Reshaping a minibinder against acyl carrier protein

The starting design is a 66-residue minibinder with three helices, set against acyl carrier protein from Bacteroidota. Every structure and binding effect described here is computed, not measured.

Target sequence: MENIKTDLINILKKYTLAKDVWKNFNENSSIISDLKINSARIVDIVIDLEEKYDIEITDEELEKLTCFKDIVKLIDSKIN

Starting binder: MSEEEIERLLRRNARLFIGIYQIFRRFARENGLSKEERRELKRELREIIEEDALTDEEFIEIVESQ

A model of the two together, with the target as the first chain:
Amino acid sequence: MENIKTDLINILKKYTLAKDVWKNFNENSSIISDLKINSARIVDIVIDLEEKYDIEITDEELEKLTCFKDIVKLIDSKIN
Amino acid sequence: MSEEEIERLLRRNARLFIGIYQIFRRFARENGLSKEERRELKRELREIIEEDALTDEEFIEIVESQ
């Protein structure tokens, strides 16, 4: 769980446009609104996650992903 | 428009590119594309995003509009 959080933060930092958004980061931070990651680059995050964990994320699962905590839970469910 | 509504619209836009990737992933799997072939196709998708998708500047304007 904690290594998933660390790995996800490192992936998200690749796409964060302004690093100061991490000052107020918490588990409920929205990927688009709070971390200000360009919505067009969300597919890159999906690709990175699928490659890192050797998983497939479905359309239905993606619809439920809005914040950091949701992504951690999804990854955890797919590998454990 | 509220922040929540803007985020919802931006997520809908993101799903277009994810949908294209998922169709491509299915095609690659069904046709047995090599790892190198899959990597090249992913690179091409990223190029399309950089050329035709919402730019970082446009995205920032939308989420920070005043």

The binder's first helix lays Phe17, Ile18 and Tyr21 on a nonpolar patch that includes the target's Ala40, Ile42, Val43 and Leu62. Arginines from the first two helices meet acidic target residues, while the following loop and third helix lie near the target's Asn38. Each variant is built on the best design so far, the incumbent, and compared with it.

1. What is the expected outcome of arginine 25 to leucine with isoleucine 60 to valine? In the first helix, Arg25 forms salt bridges with the target's Glu50 and Glu56; in the third, Ile60 touches the target's Leu17. Binding is likely impaired. Val60 keeps its contact but Leu25 finds no steady partner, so the lost charge pairs are the likelier cause.

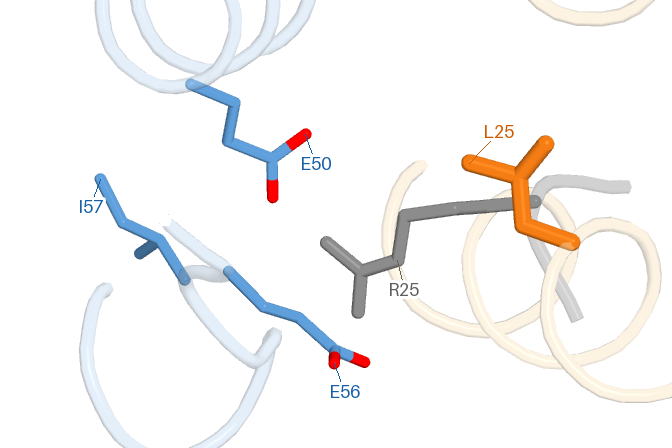
Arginine 25 to leucine near the target's Glu50 and Glu56, with the old side chain gray, the new one orange and target residues blue. Here and below, any dashes link polar atoms that lie close in one sampled model; only those that persist from model to model count as bonds in the text.

2. Could phenylalanine 17 to leucine, arginine 25 to leucine, phenylalanine 59 to leucine and glutamate 64 to aspartate together tighten the hold? Besides Arg25's salt bridges, Phe17 covers the target's Ala40 and Val43, Phe59 rests on its Ile32 and Lys36 through Asn38, and Glu64 grazes its Lys36. No, a looser hold is predicted. The variant has no reliable placement, so no single substitution can be blamed.

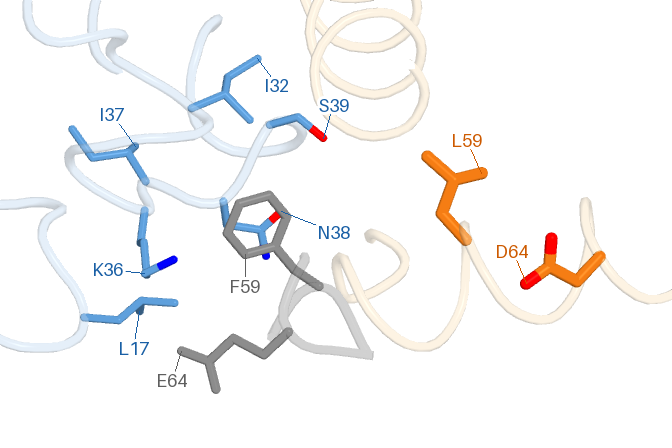
Phenylalanine 59 to leucine and glutamate 64 to aspartate, overlaid on the earlier pose near the target's Ile32, Lys36 and Asn38.

3. Is binding worse with leucine 10 to glutamate and arginine 46 to tyrosine? Leu10, in the first helix, touches the target's Ile32; Arg46, in the second, pairs with its Asp44 and Asp48. Yes, it is predicted to be far worse. The pose is uncertain, but adding a charge beside a nonpolar residue and removing two salt bridges could each be costly.

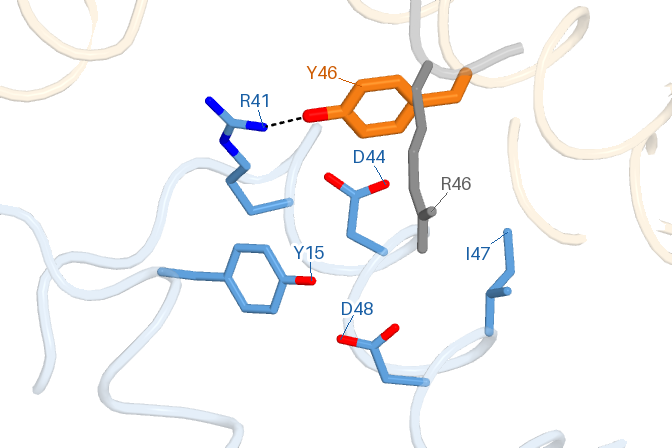
Arginine 46 to tyrosine near the target's Asp44 and Asp48.

4. How would you describe the impact of leucine 10 to valine alone, again at the contact with the target's Ile32? Positive, most likely, and this variant becomes the incumbent. Val10 keeps that contact, and both its backbone and the binder's Asn13 form hydrogen bonds with the target's Ser39. The shorter side chain may let the helix settle differently, although Glu7 loses its bonds to the target's Ser30 and Ser33.

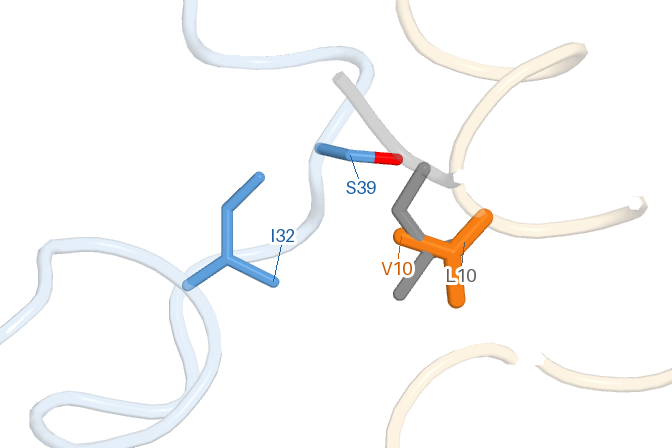
Leucine 10 to valine beside the target's Ile32 and Ser39.

5. Should arginine 25 to glutamate count as a downgrade? Arg25 now pairs with the target's Glu50, Glu56 and Asp59 and bonds to the backbone of its Ile57. Yes, the prediction is a large downgrade, with no dependable pose. This lone substitution puts a negative charge among three others, probably turning attraction into repulsion.

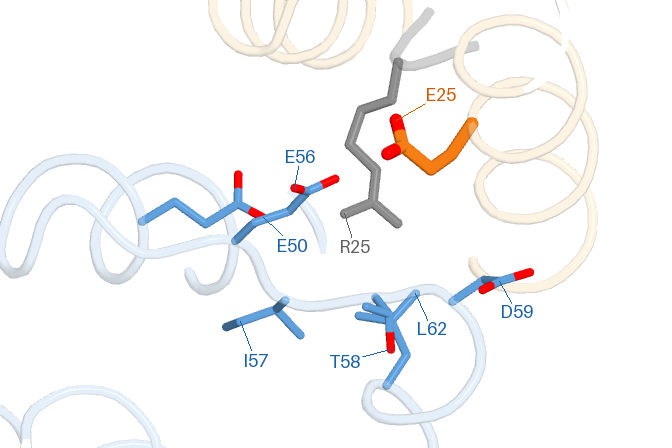
Arginine 25 to glutamate among the target's Glu50, Glu56 and Asp59.

6. Does the binder hold on as well with arginine 11 to glutamate and asparagine 13 to arginine? In the incumbent's first helix, Arg11 has no steady partner, while Asn13 hydrogen-bonds to the target's Asn38 and Ser39. Yes, it is predicted to hold even better, and both substitutions are kept. Glu11 accepts hydrogen bonds from the target's Ser30 and Ser33, while Arg13 preserves the asparagine's bonds and also leans on Ser39. Either may supply the gain.

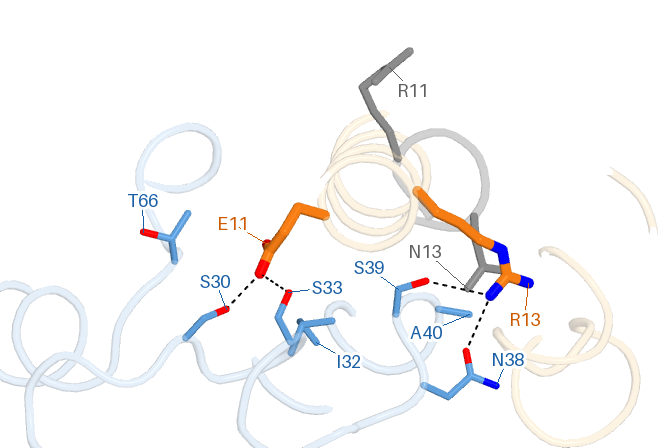
Arginine 11 to glutamate and asparagine 13 to arginine near the target's Ser30, Ser33, Asn38 and Ser39.

7. What should we expect from arginine 25 to leucine with alanine 53 to phenylalanine? Arg25 sits in the target's acidic cluster, and Ala53, in the loop, brushes the target's Ala40. Binding is likely much impaired. The binder shifts, Leu25 touches only the target's Asp59, and Phe53 finds no lasting contact. Losing Arg25 again looks costly, though the bulky ring may contribute.

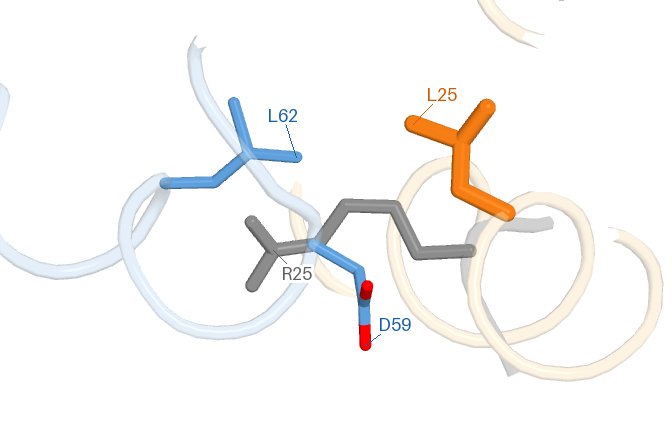
Arginine 25 to leucine near the target's Asp59 and Leu62, with the old binder overlaid on the new pose.

8. Could glutamate 7 to lysine and glutamine 22 to isoleucine give a tighter hold? Both lie in the first helix: Glu7 hardly reaches the target's Ser33, and Gln22 rests on its Asp59 and Leu62, bonding to the Asp59 backbone. Yes, a tighter hold is predicted, and both carry forward. Lys7 lies against Ser33 and pairs with the target's Asp34, while Ile22 keeps the packing without the hydrogen bond. The new charge pair and a more nonpolar neighbour for Leu62 may both help.

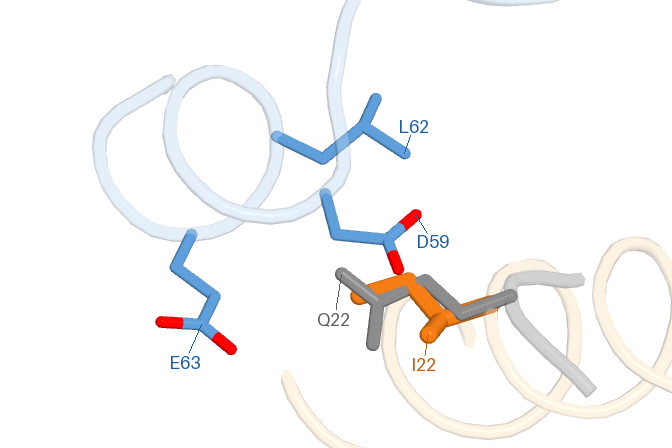
Glutamine 22 to isoleucine beside the target's Asp59 and Leu62.

9. Is binding worse with alanine 14 to tyrosine and phenylalanine 17 to histidine? Ala14 nestles against the target's Ile32, Ser39 and Ile42, and Phe17 covers its Ala40. Yes, far worse in the prediction. Tyr14 gains a bond to the backbone of the target's Leu65 and His17 still meets Ala40, but Lys7 loses its contacts. The tyrosine may wedge the helix away, or histidine may be too polar for this patch.

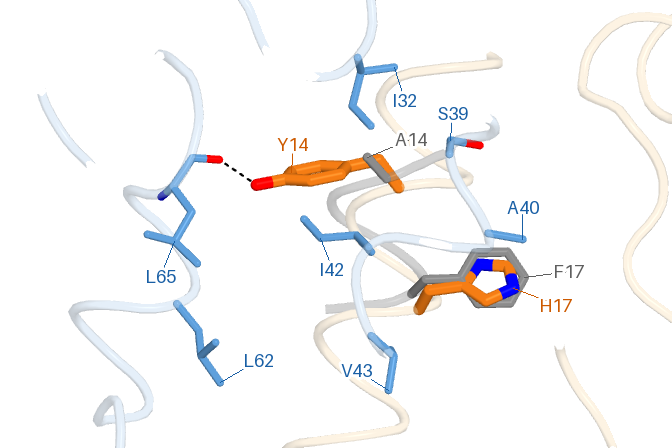
Alanine 14 to tyrosine and phenylalanine 17 to histidine near the target's Ile32, Ala40, Ile42 and Leu65.

10. What is the impact of glutamate 11 to isoleucine, arginine 13 to proline, phenylalanine 17 to tyrosine and threonine 55 to serine? Glu11 bonds to the target's Ser30 and Ser33, Arg13 to its Asn38 and Ser39; Phe17 covers its Ala40, and the loop's Thr55 skims its Asn38. Strongly negative, most likely. The pose shifts and both sets of hydrogen bonds vanish, while Tyr17 and Ser55 sit much as their predecessors do. Proline may also distort the helix.

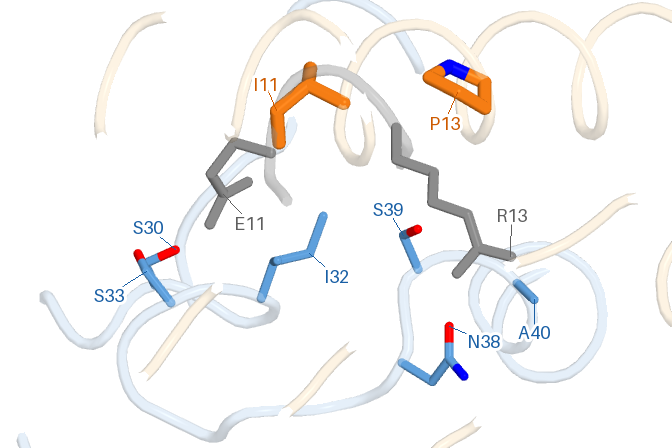
Glutamate 11 to isoleucine and arginine 13 to proline near the target's Ser30, Ser33, Asn38 and Ser39.

11. Is glutamate 11 to isoleucine with arginine 13 to glutamine a downgrade, given those same bonds to the target's serines and Asn38? Yes, a large one is predicted. Ile11 only grazes the target's Ser39 and Gln13 its Ala40, and Lys7 loses its salt bridge. With no proline involved, the lost polar contacts look sufficient to explain the drop.

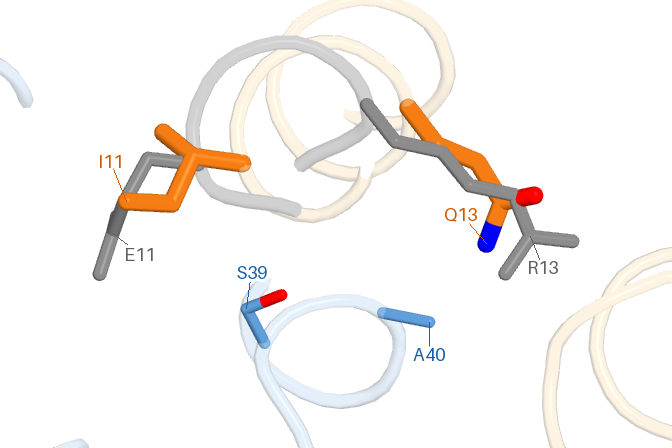
Glutamate 11 to isoleucine and arginine 13 to glutamine near the target's Ser39 and Ala40, with the old binder overlaid on the new pose.

12. Does the binder hold on as well with lysine 7 to histidine and arginine 46 to asparagine? Lys7 pairs with the target's Asp34; Arg46 pairs with its Asp44, Asp48 and Glu51 and bonds to its Tyr15. No, it is predicted to hold far less well. His7 hydrogen-bonds to the target's Ser33 and Asn46 to its Asp44, but these shorter, largely neutral side chains seem poor replacements for the salt bridges.

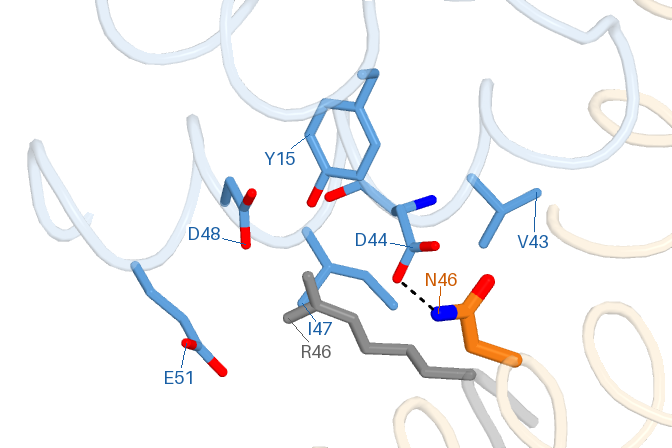
Arginine 46 to asparagine near the target's Tyr15, Asp44, Asp48 and Glu51.

13. What is the expected outcome of threonine 55 to serine alone, at a loop position that scarcely meets the target's Asn38? Binding is likely comparable, and the incumbent stays. Ser55 makes the same glancing contact, suggesting that threonine's extra methyl group does little here.

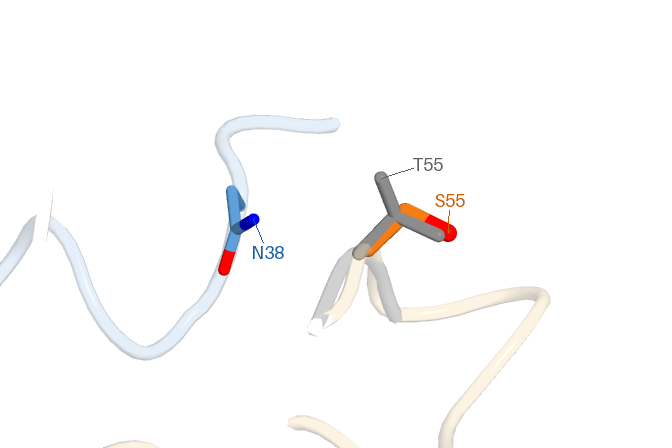
Threonine 55 to serine beside the target's Asn38.

14. Could arginine 15 to methionine, arginine 26 to serine, leucine 54 to glycine and threonine 55 to serine tighten the hold? In the first helix, Arg15 now lacks a steady partner and Arg26 brushes the target's Asp59; in the loop, Leu54's backbone bonds to the target's Asn38, which Thr55 skims. Yes, a tighter hold is predicted, and all four are kept. Met15 lies against the target's Glu63, Ser26 has no steady contact, and Gly54 retains the backbone bond, which needs no side chain. Ser55 alone changes little, so the gain probably involves the other three.

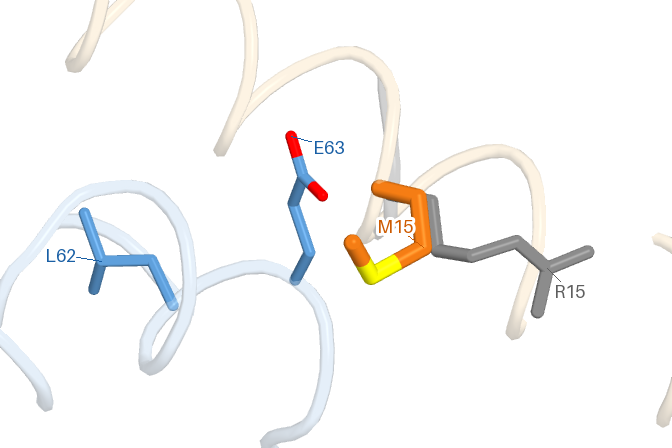
Arginine 15 to methionine near the target's Leu62 and Glu63.

15. Is binding worse with arginine 13 to isoleucine and serine 55 to leucine? Arg13 bonds to the target's Asn38 and Ser39, and Ser55 lightly touches that asparagine. Yes, it is computed to be far worse. Ile13 barely reaches Ser39, Leu55 has no steady partner, and Gly54 loses its backbone bond. Nonpolar side chains seem ill suited to this polar spot.

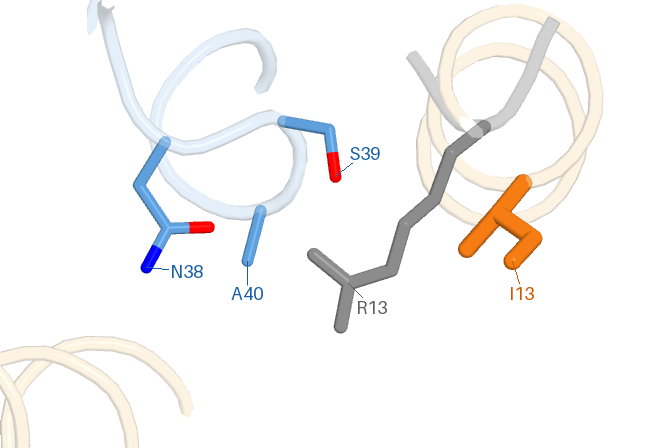
Arginine 13 to isoleucine near the target's Asn38 and Ser39.

16. How would you describe the impact of tyrosine 21 to arginine with leucine 45 to isoleucine? Tyr21 spans the target's Val43, Val46, Ile47 and Leu62 and hydrogen-bonds to its Glu50; Leu45, in the second helix, just reaches the target's Val43. Strongly negative, most likely, and no trustworthy pose emerges. Replacing a well-packed ring with a charge is the likelier cause, though the two substitutions are not separated.

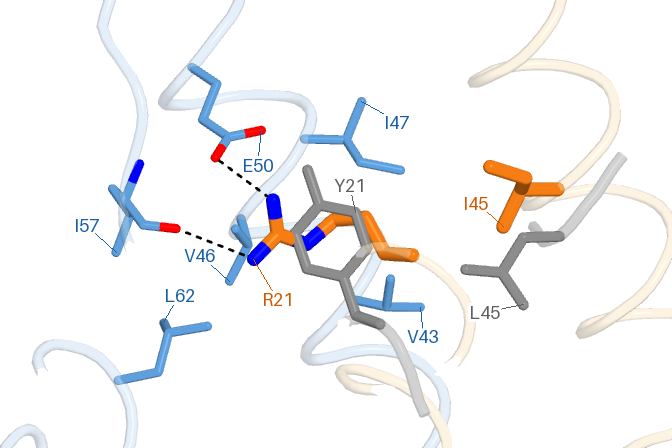
Tyrosine 21 to arginine and leucine 45 to isoleucine near the target's Val43, Ile47, Glu50 and Leu62.

17. Is arginine 46 to isoleucine with aspartate 56 to tyrosine a downgrade? Arg46 pairs with the target's Asp44 and Asp48, and Asp56, in the third helix, hydrogen-bonds to its Ser39. Yes, a large downgrade is predicted. Ile46 rests on the target's Val43, Asp44 and Ile47, and Tyr56 on its Lys36 and Ile37. This packing apparently cannot repay the lost salt bridges and hydrogen bonds.

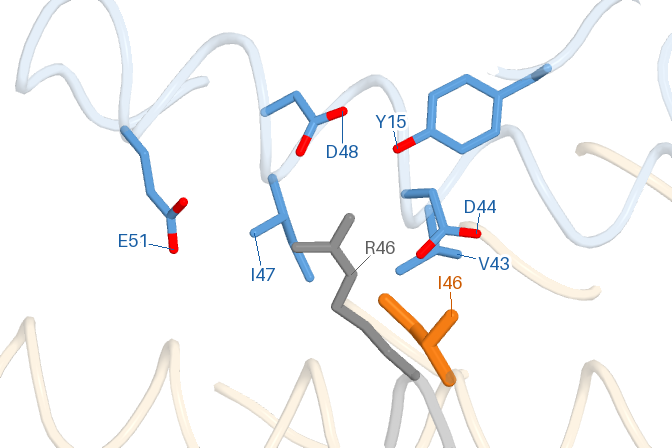
Arginine 46 to isoleucine near the target's Val43, Asp44, Ile47 and Asp48.

The best design overall is variant 14, which also carries the substitutions of variants 4, 6 and 8. It is predicted to bind far better than the start, with a confidently modelled interface.

Final binder: MSEEEIKRLVERRAMLFIGIYIIFRSFARENGLSKEERRELKRELREIIEEDAGSDEEFIEIVESQ

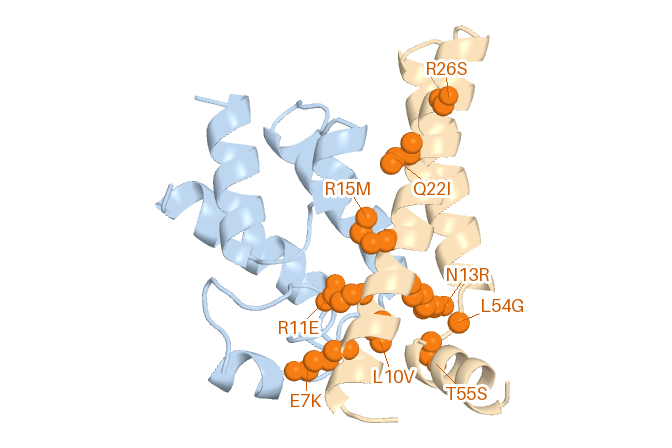
The final complex, with the target pale blue, the binder pale orange and side chains that differ from the start as orange spheres.

The predictions favor a nonpolar centre with well-matched polar edges. On the binder, a small Ala14 and the larger Phe17, Ile18, Tyr21, Ile22 and Ile49 cover the target's Ala40, Ile42, Val43, Val46, Ile47 and Leu62, and valine is preferred to leucine at position 10. Long, positive side chains suit the acidic borders: Arg25 for the target's Glu50, Glu56 and Asp59, Arg46 for its Asp44 and Asp48, and Lys7 for its Asp34. The target's Ser30, Ser33, Asn38 and Ser39 call for hydrogen-bonding partners, supplied by the binder's Glu11, Arg13, Asp56 and the backbone at position 54.

The predictions argue against a negative charge at binder position 25 and, less directly because those substitutions come in groups, against losing the positive charge at 25 or 46, bulk at 14, a charge at 21, and nonpolar residues at 11, 13 or 56. Positive charge is not needed everywhere: the arginines at 11, 15 and 26, with little or no contact at the time, are all replaced in variants predicted to bind better.